Side-chain mutations in a minibinder against a DUF6892 domain

The site on this DUF6892 domain-containing protein from Bacillota poses a mixed chemical problem. Its loops carry acidic side chains and glycines that leave backbone exposed, while aromatic residues lie alongside. A binder must cover the nonpolar surfaces without stranding polar groups that would otherwise pair with water.

Target sequence: MGKSEMFEDFNFKLVVIEAVLDKEPLFLKELTDLKDKYTNNFEWYSGAGPIVEIKDYLEELTLEMSDLEKIESLCFDGGNEIYHILKPDWDGEDSLFDVLSVEGFQNLKNLKTVDYISMCDPQVLEPFKQAGIKIED

Starting binder, 64 residues with two helices facing the target: SKEKINRQYRKIVGFQLEFLEIFLDGLSEAIKDEEKDFDLIDLIIDLIEATIDRIEELINRIEN

Structure prediction before any mutation:
């Protein structure tokens, strides 16, 4: 099954990935190895985009239901670790990681709350409200 | 909210501080090398300065 079909917007997938980073996800070892290999080669403050090898890995990653079931909340925060794994010199001030669609959130069967700080137009969160998911602004 | 926005920027500062520590360690190693590579040393110093400037910008975004 195509992993891009689970979440339409890659930037939303990043919010989902963030939600399990501290929950011993199955992909943690591979992601850590990629960080160790490619972060030291990053060209800081040069206008470079995200680290391609990490971005490609995360785009192709199929999130397992055993990890997704651990998610009870999502956090839309420019301070999320995943953004700085992808782009170590990112300062939170552009739209690079802005979420445009939360389509696919229904795959998060235990999702109850969303903590909203930034990273999208509030209208993007409307499907959560319609599904009865609490948004903490 | 102001507190949530400040928390966001404190997290970003935290990541920049981790990288500053890495750059400082790199400078220390480059200085100890018997065959000094002054182009590398200059590059690392430039990175340290840029990181400090970024941290100052981020701190200025934190409101009391």
């Amino acid at each position: 099954m195509g992993k891009s079909e689970m979440f339409e917007d890659f930037n939303f997938k990043l919010v989902v990935i963030e939600a399990v980073l501290d929950k011993e996800p199955l992909f943690l070892k591979e992601l850590t190895d990629l960080k160790d290999k490619y972060t030291n080669n990053f060209e800081w403050y040069s206008g470079a985009g995200p680290i391609v090898e990490i971005k490609d890995y995360l785009e192709e990653l199929t999130l397992e239901m055993s990890d997704l079931e651990k998610i009870e909340s999502l956090c839309f925060d420019g301070g999320n670790e995943i953004y700085h794994i992808l782009k170590p010199d990112w300062d939170g001030e552009d739209s690079l990681f802005d979420v445009l669609s939360v389509e696919g959130f229904q795959n998060l069967k235990n999702l109850k709350t969303v903590d909203y700080i930034s990273m999208c137009d509030p209208q993007v969160l409307e499907p959560f409200k319609q599904a009865g998911i609490k948004i903490e602004d | 909210s102001k507190e949530k926005i400040n928390r966001q920027y404190r997290k970003i500062v935290g990541f920049q501080l981790e990288f500053l520590e890495i750059f400082l360690d790199g400078l220390s190693e480059a200085i100890k090398d018997e065959e000094k590579d002054f182009d590398l040393i200059d590059l690392i110093i430039d990175l340290i300065e840029a990181t400090i400037d970024r941290i100052e910008e981020l701190i200025n975004r934190i409101e009391n």

All structures and outcomes here come from computer prediction, not from experiment. Each mutant is built on and compared with the reference, the best design so far, which is initially the starting binder. Mutations always refer to the binder.

1. p.Gln8Met. In the first helix, Gln8 rests on target Asp77 and Gly78 and hydrogen-bonds to Ser118 and the Gly78 backbone. The mutant is predicted to bind better and becomes the reference. Methionine gives up the hydrogen bonds, keeps the packing and adds target Ile117, suggesting that a flexible nonpolar chain suits this patch.

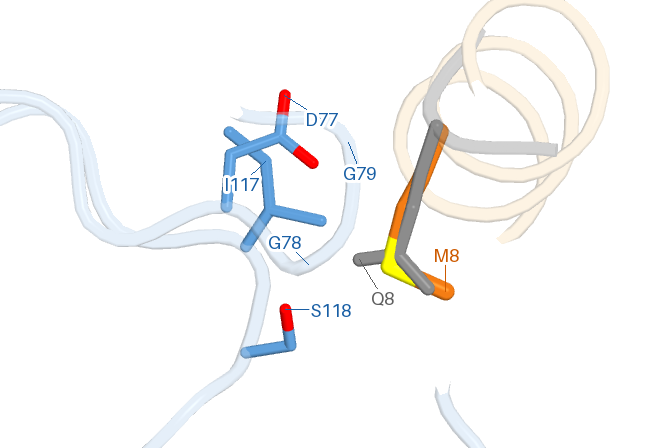
The p.Gln8Met mutation near target Asp77, Gly78, Ile117 and Ser118, with the old side chain gray, the new one orange and target residues blue. Dashes in these pictures mark polar contacts in a single prediction; the discussion ignores those that don't recur across predictions.

2. p.Arg54Tyr. Arg54, in the second helix, lies against target Tyr45 and Asp91 and hydrogen-bonds to the Asp89 backbone. The mutation is predicted to diminish binding greatly, and the reference stands. No reliable binding geometry emerges, though a broad, rigid ring may fit poorly against this loop.

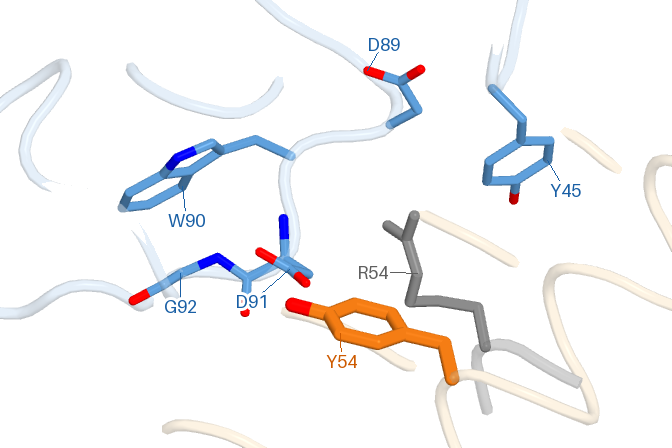
The p.Arg54Tyr mutation laid onto the earlier pose, near target Tyr45, Asp89 and Asp91.

3. p.Lys4Gln + p.Met8Ile + p.Arg54Leu + p.Leu58Glu. Lys4 forms a salt bridge with target Asp115 and contacts Ile117 and the Glu136 backbone. Met8 and Arg54 sit as described, and Leu58 grazes target Asp91. Predicted to bind far worse, the mutant is set aside. Its placement is uncertain and no single mutation can be blamed, but removing positive charges while adding a negative one plausibly disfavors an acidic site.

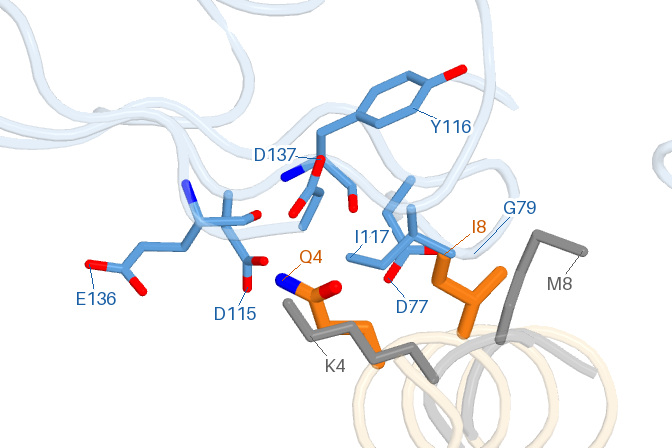
The p.Lys4Gln and p.Met8Ile mutations laid onto the earlier pose, near target Asp77, Asp115 and Ile117.

4. p.Tyr9Lys + p.Ile12Thr. Tyr9 hydrogen-bonds to target Glu93, while Ile12 nestles against target Gly78, His84 and Asp91. The pair is predicted to diminish binding sharply and is dropped. The model cannot place this mutant convincingly. Threonine may cover too little of the surface under Ile12, although its effect is inseparable from that of the lysine.

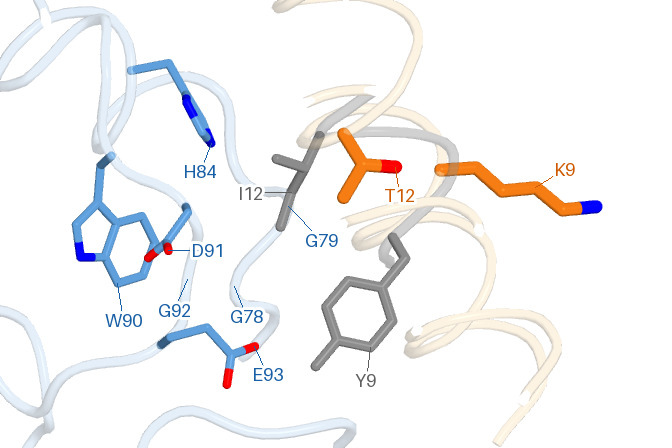
The p.Ile12Thr and p.Tyr9Lys mutations laid onto the earlier pose, near target Gly78, His84, Asp91 and Glu93.

5. p.Tyr9Asn. This mutation alone replaces the tyrosine that hydrogen-bonds to target Glu93. The mutant is predicted to bind worse, so Tyr9 stays. Asparagine makes no lasting contact with the target, probably because it is too short to span the gap.

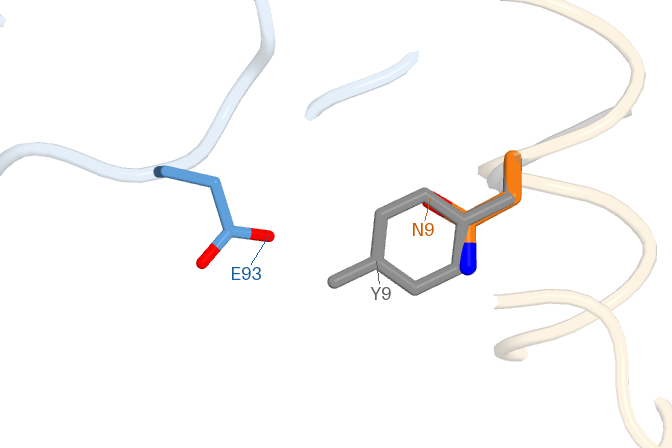
The p.Tyr9Asn mutation near target Glu93.

6. p.Lys4Met + p.Met8Asn. Lys4 pairs with target Asp115, and Met8 covers target Asp77, Gly78 and Ile117. Together the mutations are predicted to diminish binding greatly, and neither is kept. No dependable pose results. Loss of the charge at position 4, loss of nonpolar reach at position 8, or both could be responsible.

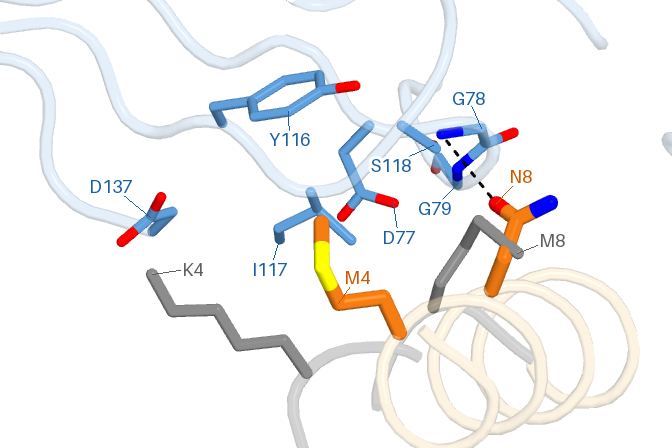
The p.Met8Asn and p.Lys4Met mutations near target Asp77, Gly78 and Ile117.

7. p.Ile12Val. The mutation trims one carbon from the side chain touching target Gly78, His84 and Asp91. The mutant is predicted to bind far worse and is discarded. With no trustworthy geometry to inspect, the cause is uncertain, but such sensitivity suggests that position 12 needs length as well as nonpolar character.

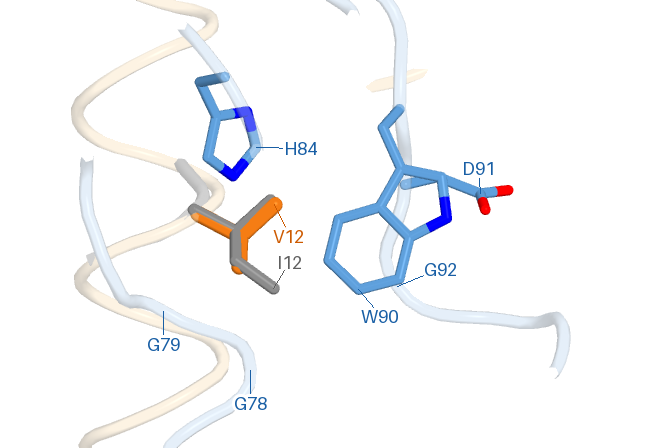
The p.Ile12Val mutation near target Gly78, His84 and Asp91.

8. p.Ile12Met + p.Thr51Asn. Ile12 meets target Gly78, His84 and Asp91, and Thr51 hydrogen-bonds to target Tyr45. This combination is predicted to boost binding and becomes the reference. Met12 settles on target Gly78 and Gly79, and Asn51 both bonds to and leans on Tyr45, although binder Arg61 loses its salt bridge to target Asp91. An unbranched chain may follow the glycine loop more closely, but either mutation could supply the gain.

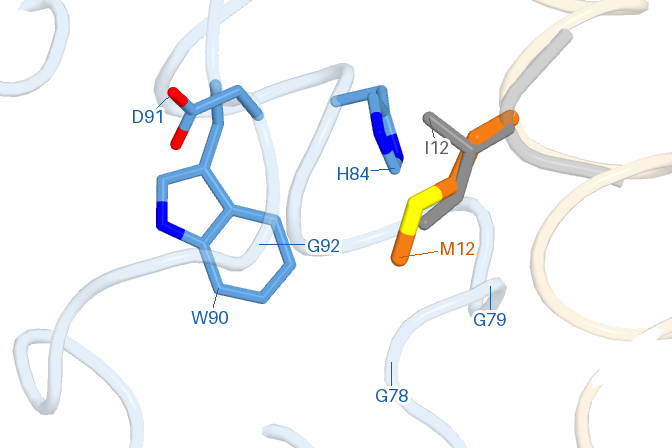
The p.Ile12Met mutation near target Gly78, Gly79, His84 and Asp91.

9. p.Ile5Arg + p.Phe15Asn. Ile5 only brushes target Ile117, whereas Phe15 lies across target Asn80, Glu81 and His84. Binding is predicted to be greatly diminished, and the reference is unchanged. Arg5 finds no stable partner, while Asn15 hydrogen-bonds to target His84 and the Gly79 backbone. These bonds probably cannot replace the ring's broad coverage, though the arginine may share the blame.

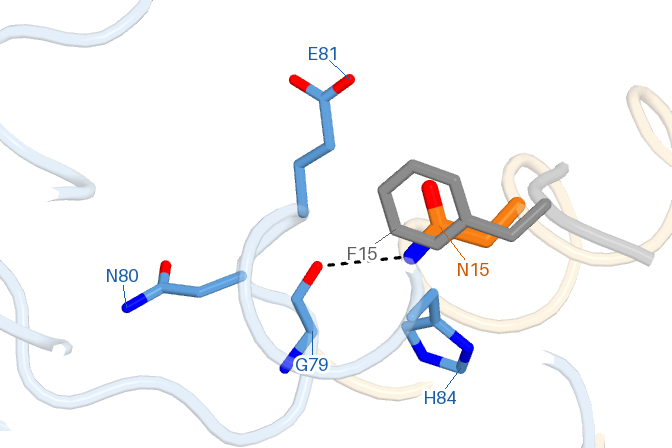
The p.Phe15Asn mutation near target Gly79, Asn80, Glu81 and His84.

10. p.Gln16Ile + p.Asn51Asp. Both original amides hydrogen-bond to target Tyr45, and Gln16 also bonds to the target backbone at Pro88. The mutant is predicted to bind much worse and is not retained. Its position on the target is unresolved. Isoleucine cannot make glutamine's side-chain bonds, and aspartate adds negative charge facing an acidic protein, so either could be costly.

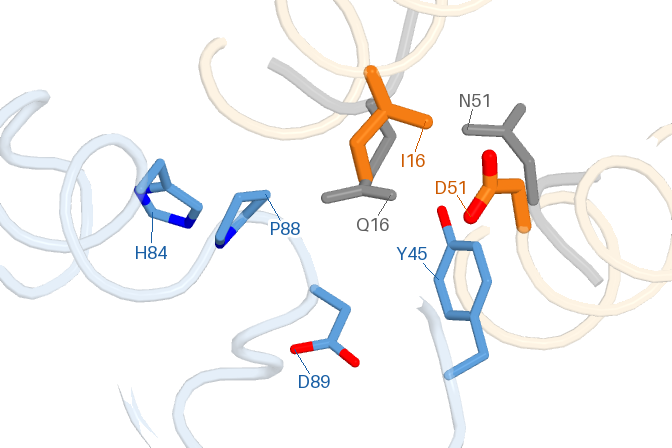
The p.Gln16Ile and p.Asn51Asp mutations laid onto the earlier pose, near target Tyr45, Pro88 and Asp89.

11. p.Phe19Tyr + p.Asp33Ser + p.Asn51Thr + p.Arg54Ile. Phe19 contacts target Trp44 and Pro88, and Asp33 sits in a binder loop with no steady partner. Asn51 bonds to target Tyr45, and Arg54 touches target Tyr45, Asp89 and Asp91. The set is predicted to diminish binding and is not adopted. Tyr19 adds target Thr39 and a hydrogen bond to the His84 backbone. Ile54 packs against arginine's former neighbors without bonding to them, Thr51 makes only glancing contact, and Ser33 stays free. The lost hydrogen bonds may matter, but gains elsewhere leave the cause unclear.

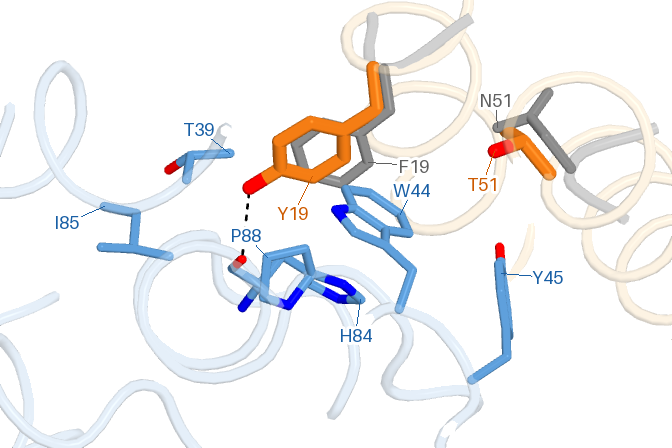
The p.Phe19Tyr and p.Asn51Thr mutations near target Thr39, Trp44, Tyr45, His84 and Pro88.

12. p.Tyr9Asn + p.Leu47Tyr. In the present reference, Tyr9 only skims target Glu93, and Leu47 lightly touches target Trp44 and Tyr45. The mutant is predicted to bind far worse, and both residues stay as they were. Asn9 again loses contact, Tyr47 rests on target Trp44, and binder Glu57 comes near the like-charged target Asp91. The asparagine was unfavorable alone, and the bulky ring may add to the penalty by shifting the second helix.

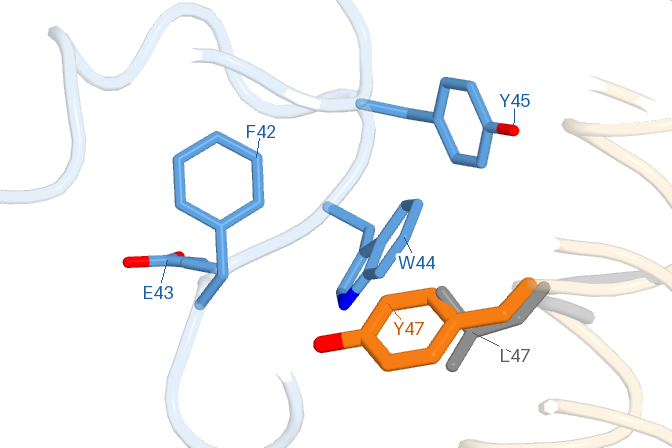
The p.Leu47Tyr mutation near target Phe42, Trp44 and Tyr45.

13. p.Met8Gln + p.Asn51Thr. These mutations restore starting residues where Met8 covers target Asp77, Gly78 and Ile117 and Asn51 engages target Tyr45. The reversal is predicted to diminish binding and is dropped. Gln8 keeps the packing and regains its hydrogen bonds, while Thr51 bonds to Tyr45 without packing on it. Consistent with mutant 1, glutamine's bonds may not repay the cost of stripping water from its amide, although position 51 could contribute.

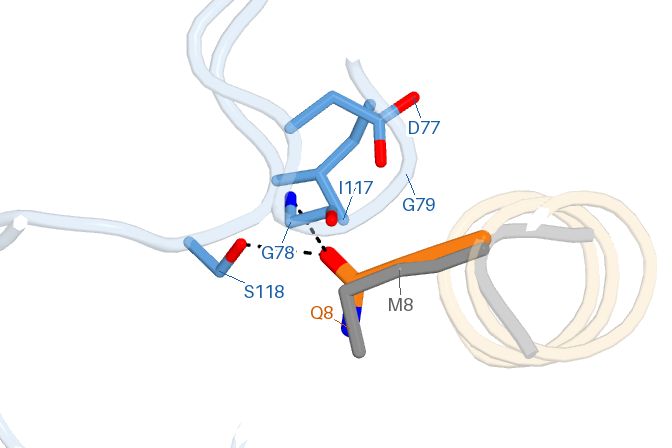
The p.Met8Gln mutation near target Asp77, Gly78, Ile117 and Ser118.

14. p.Ile5Leu + p.Gln16Leu. Ile5 lies at the fringe of target Ile117, and Gln16 hydrogen-bonds to target Tyr45 and the Pro88 backbone. A large loss of binding is predicted, so the reference holds. No credible pose is found. As in mutant 10, a hydrocarbon replaces Gln16, which suggests a need for its amide, though neither mutant isolates that change.

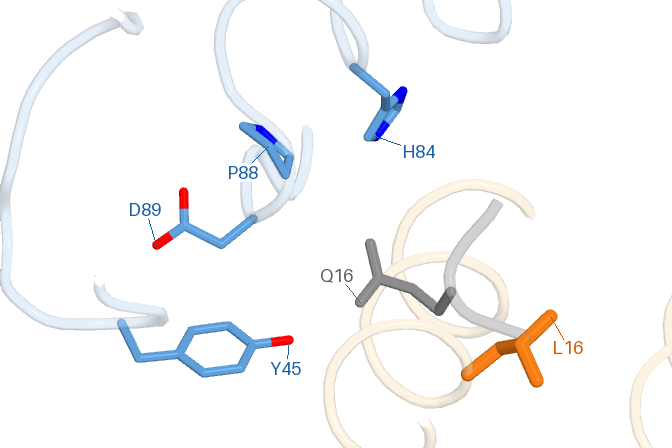
The p.Gln16Leu mutation near target Tyr45, His84 and Pro88.

15. p.Arg61Met. Near the end of the second helix, Arg61 forms a salt bridge with target Glu93 and hydrogen-bonds to the Asp91 backbone. The mutant is predicted to bind worse, and arginine is retained. Methionine has no persistent target contact, presumably because this acidic edge calls for a charged hydrogen-bond donor.

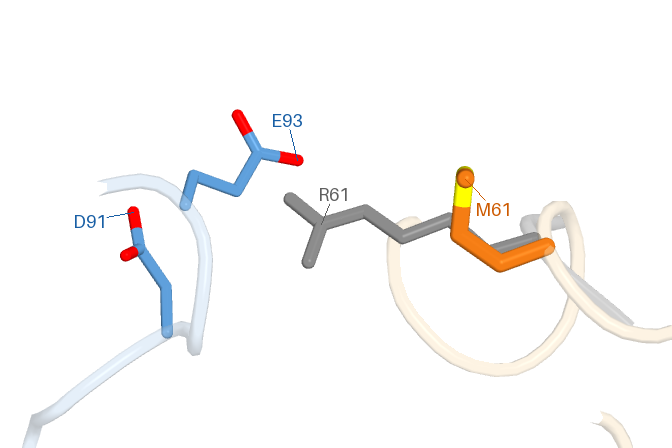
The p.Arg61Met mutation near target Asp91 and Glu93.

16. p.Phe19Tyr + p.Phe23Tyr. Phe19 rests on target Trp44 and Pro88, and Phe23 on target Trp44 and Tyr45. The added hydroxyls are predicted to boost binding, making this mutant the reference. Tyr19 lies on target Thr39 and Pro88 and bonds to the His84 backbone, while Tyr23 meets target Phe42 and Trp44. Binder Ile44 and Leu47 also reach target Phe42, and binder Leu43 reaches Tyr45, although Gln16 and Asn51 lose their bonds to that target tyrosine. The gain may reflect this wider aromatic contact and cannot be assigned to either mutation alone.

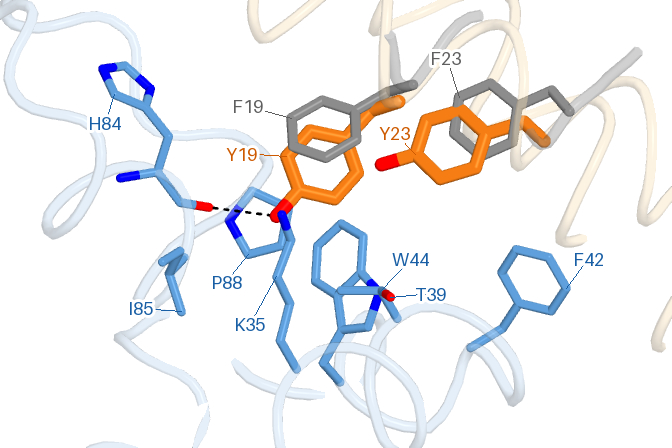
The p.Phe19Tyr and p.Phe23Tyr mutations near target Thr39, Phe42, Trp44, His84 and Pro88.

17. p.Ile5Lys + p.Arg7Asn + p.Ala50His + p.Arg54Ile. Ile5 grazes target Ile117, Arg7 forms a salt bridge with target Asp115, and Ala50 now lacks a steady contact. Arg54 lies on target Asp89 and Asp91, bonding to the Asp89 backbone. The mutant is predicted to bind better and takes over as the reference. Lys5 packs against Ile117, Asn7 loses contact, and Ile54 still covers both aspartates. His50 touches target Tyr45 and hydrogen-bonds to Asp89, perhaps making up for the lost arginine bond. That would fit the poorer result of mutant 11, which has Ile54 without His50, but the individual effects are unresolved.

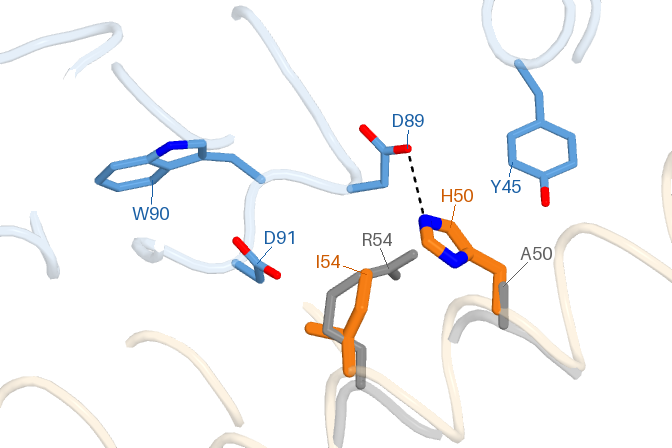
The p.Arg54Ile and p.Ala50His mutations near target Tyr45, Asp89 and Asp91.

18. p.Leu47Ile. Leu47 now packs against both target Trp44 and Tyr45. The isomer swap is predicted to diminish binding greatly and is not kept. Ile47 holds only Tyr45, while binder Leu43 loses packing on that residue and binder Tyr19 on target His84. Branching closer to the backbone probably spoils the fit and unsettles neighboring contacts.

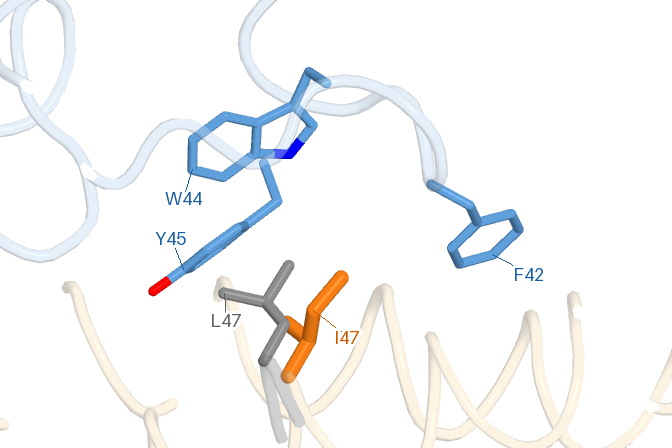
The p.Leu47Ile mutation near target Phe42, Trp44 and Tyr45.

The best design overall is mutant 17, which accumulates the mutations of mutants 1, 8, 16 and 17. It has a confidently modelled interface and is predicted to bind far better than the starting binder.

Final sequence: SKEKKNNMYRKMVGFQLEYLEIYLDGLSEAIKDEEKDFDLIDLIIDLIEHNIDIIEELINRIEN

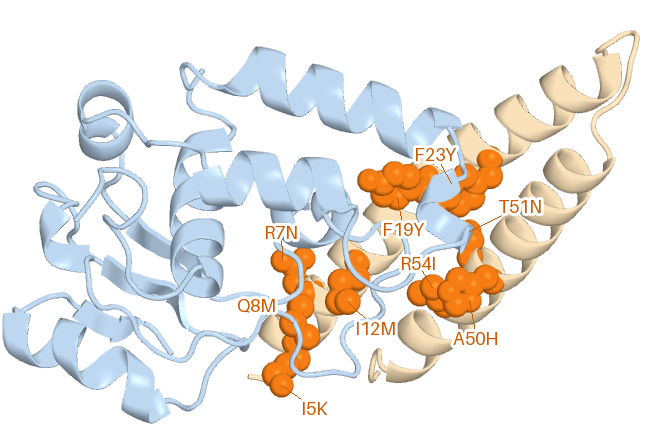
The whole final complex, with the target pale blue, the binder pale orange and side chains that differ from the start shown as orange spheres.

Along the binder's first helix, the predictions favor long, flexible nonpolar chains at positions 8 and 12, over target Gly78 and its surroundings. They also favor a ring at 15 against target His84, an amide at 16 for the Pro88 backbone, and tyrosines at 19 and 23 beside target Pro88, Phe42 and Trp44. Support for positions 15, 16, 19 and 23 comes only from combined mutations. Lys11 pairs with target Asp77 but is never varied.

On the second helix, the predictions favor leucine at 47 against target Trp44 and Tyr45, and arginine at 61 for target Glu93. Histidine at 50 with isoleucine at 54 appears to suit the target's Asp89 and Asp91. The clearest changes to avoid are shortening binder residue 9 or 12, placing isoleucine at 47 or tyrosine at 54, and replacing Arg61 with methionine. Added negative charge facing the site is also suspect. Extra hydrogen bonds alone do not ensure better predicted binding, and side-chain reach and shape appear to matter at least as much.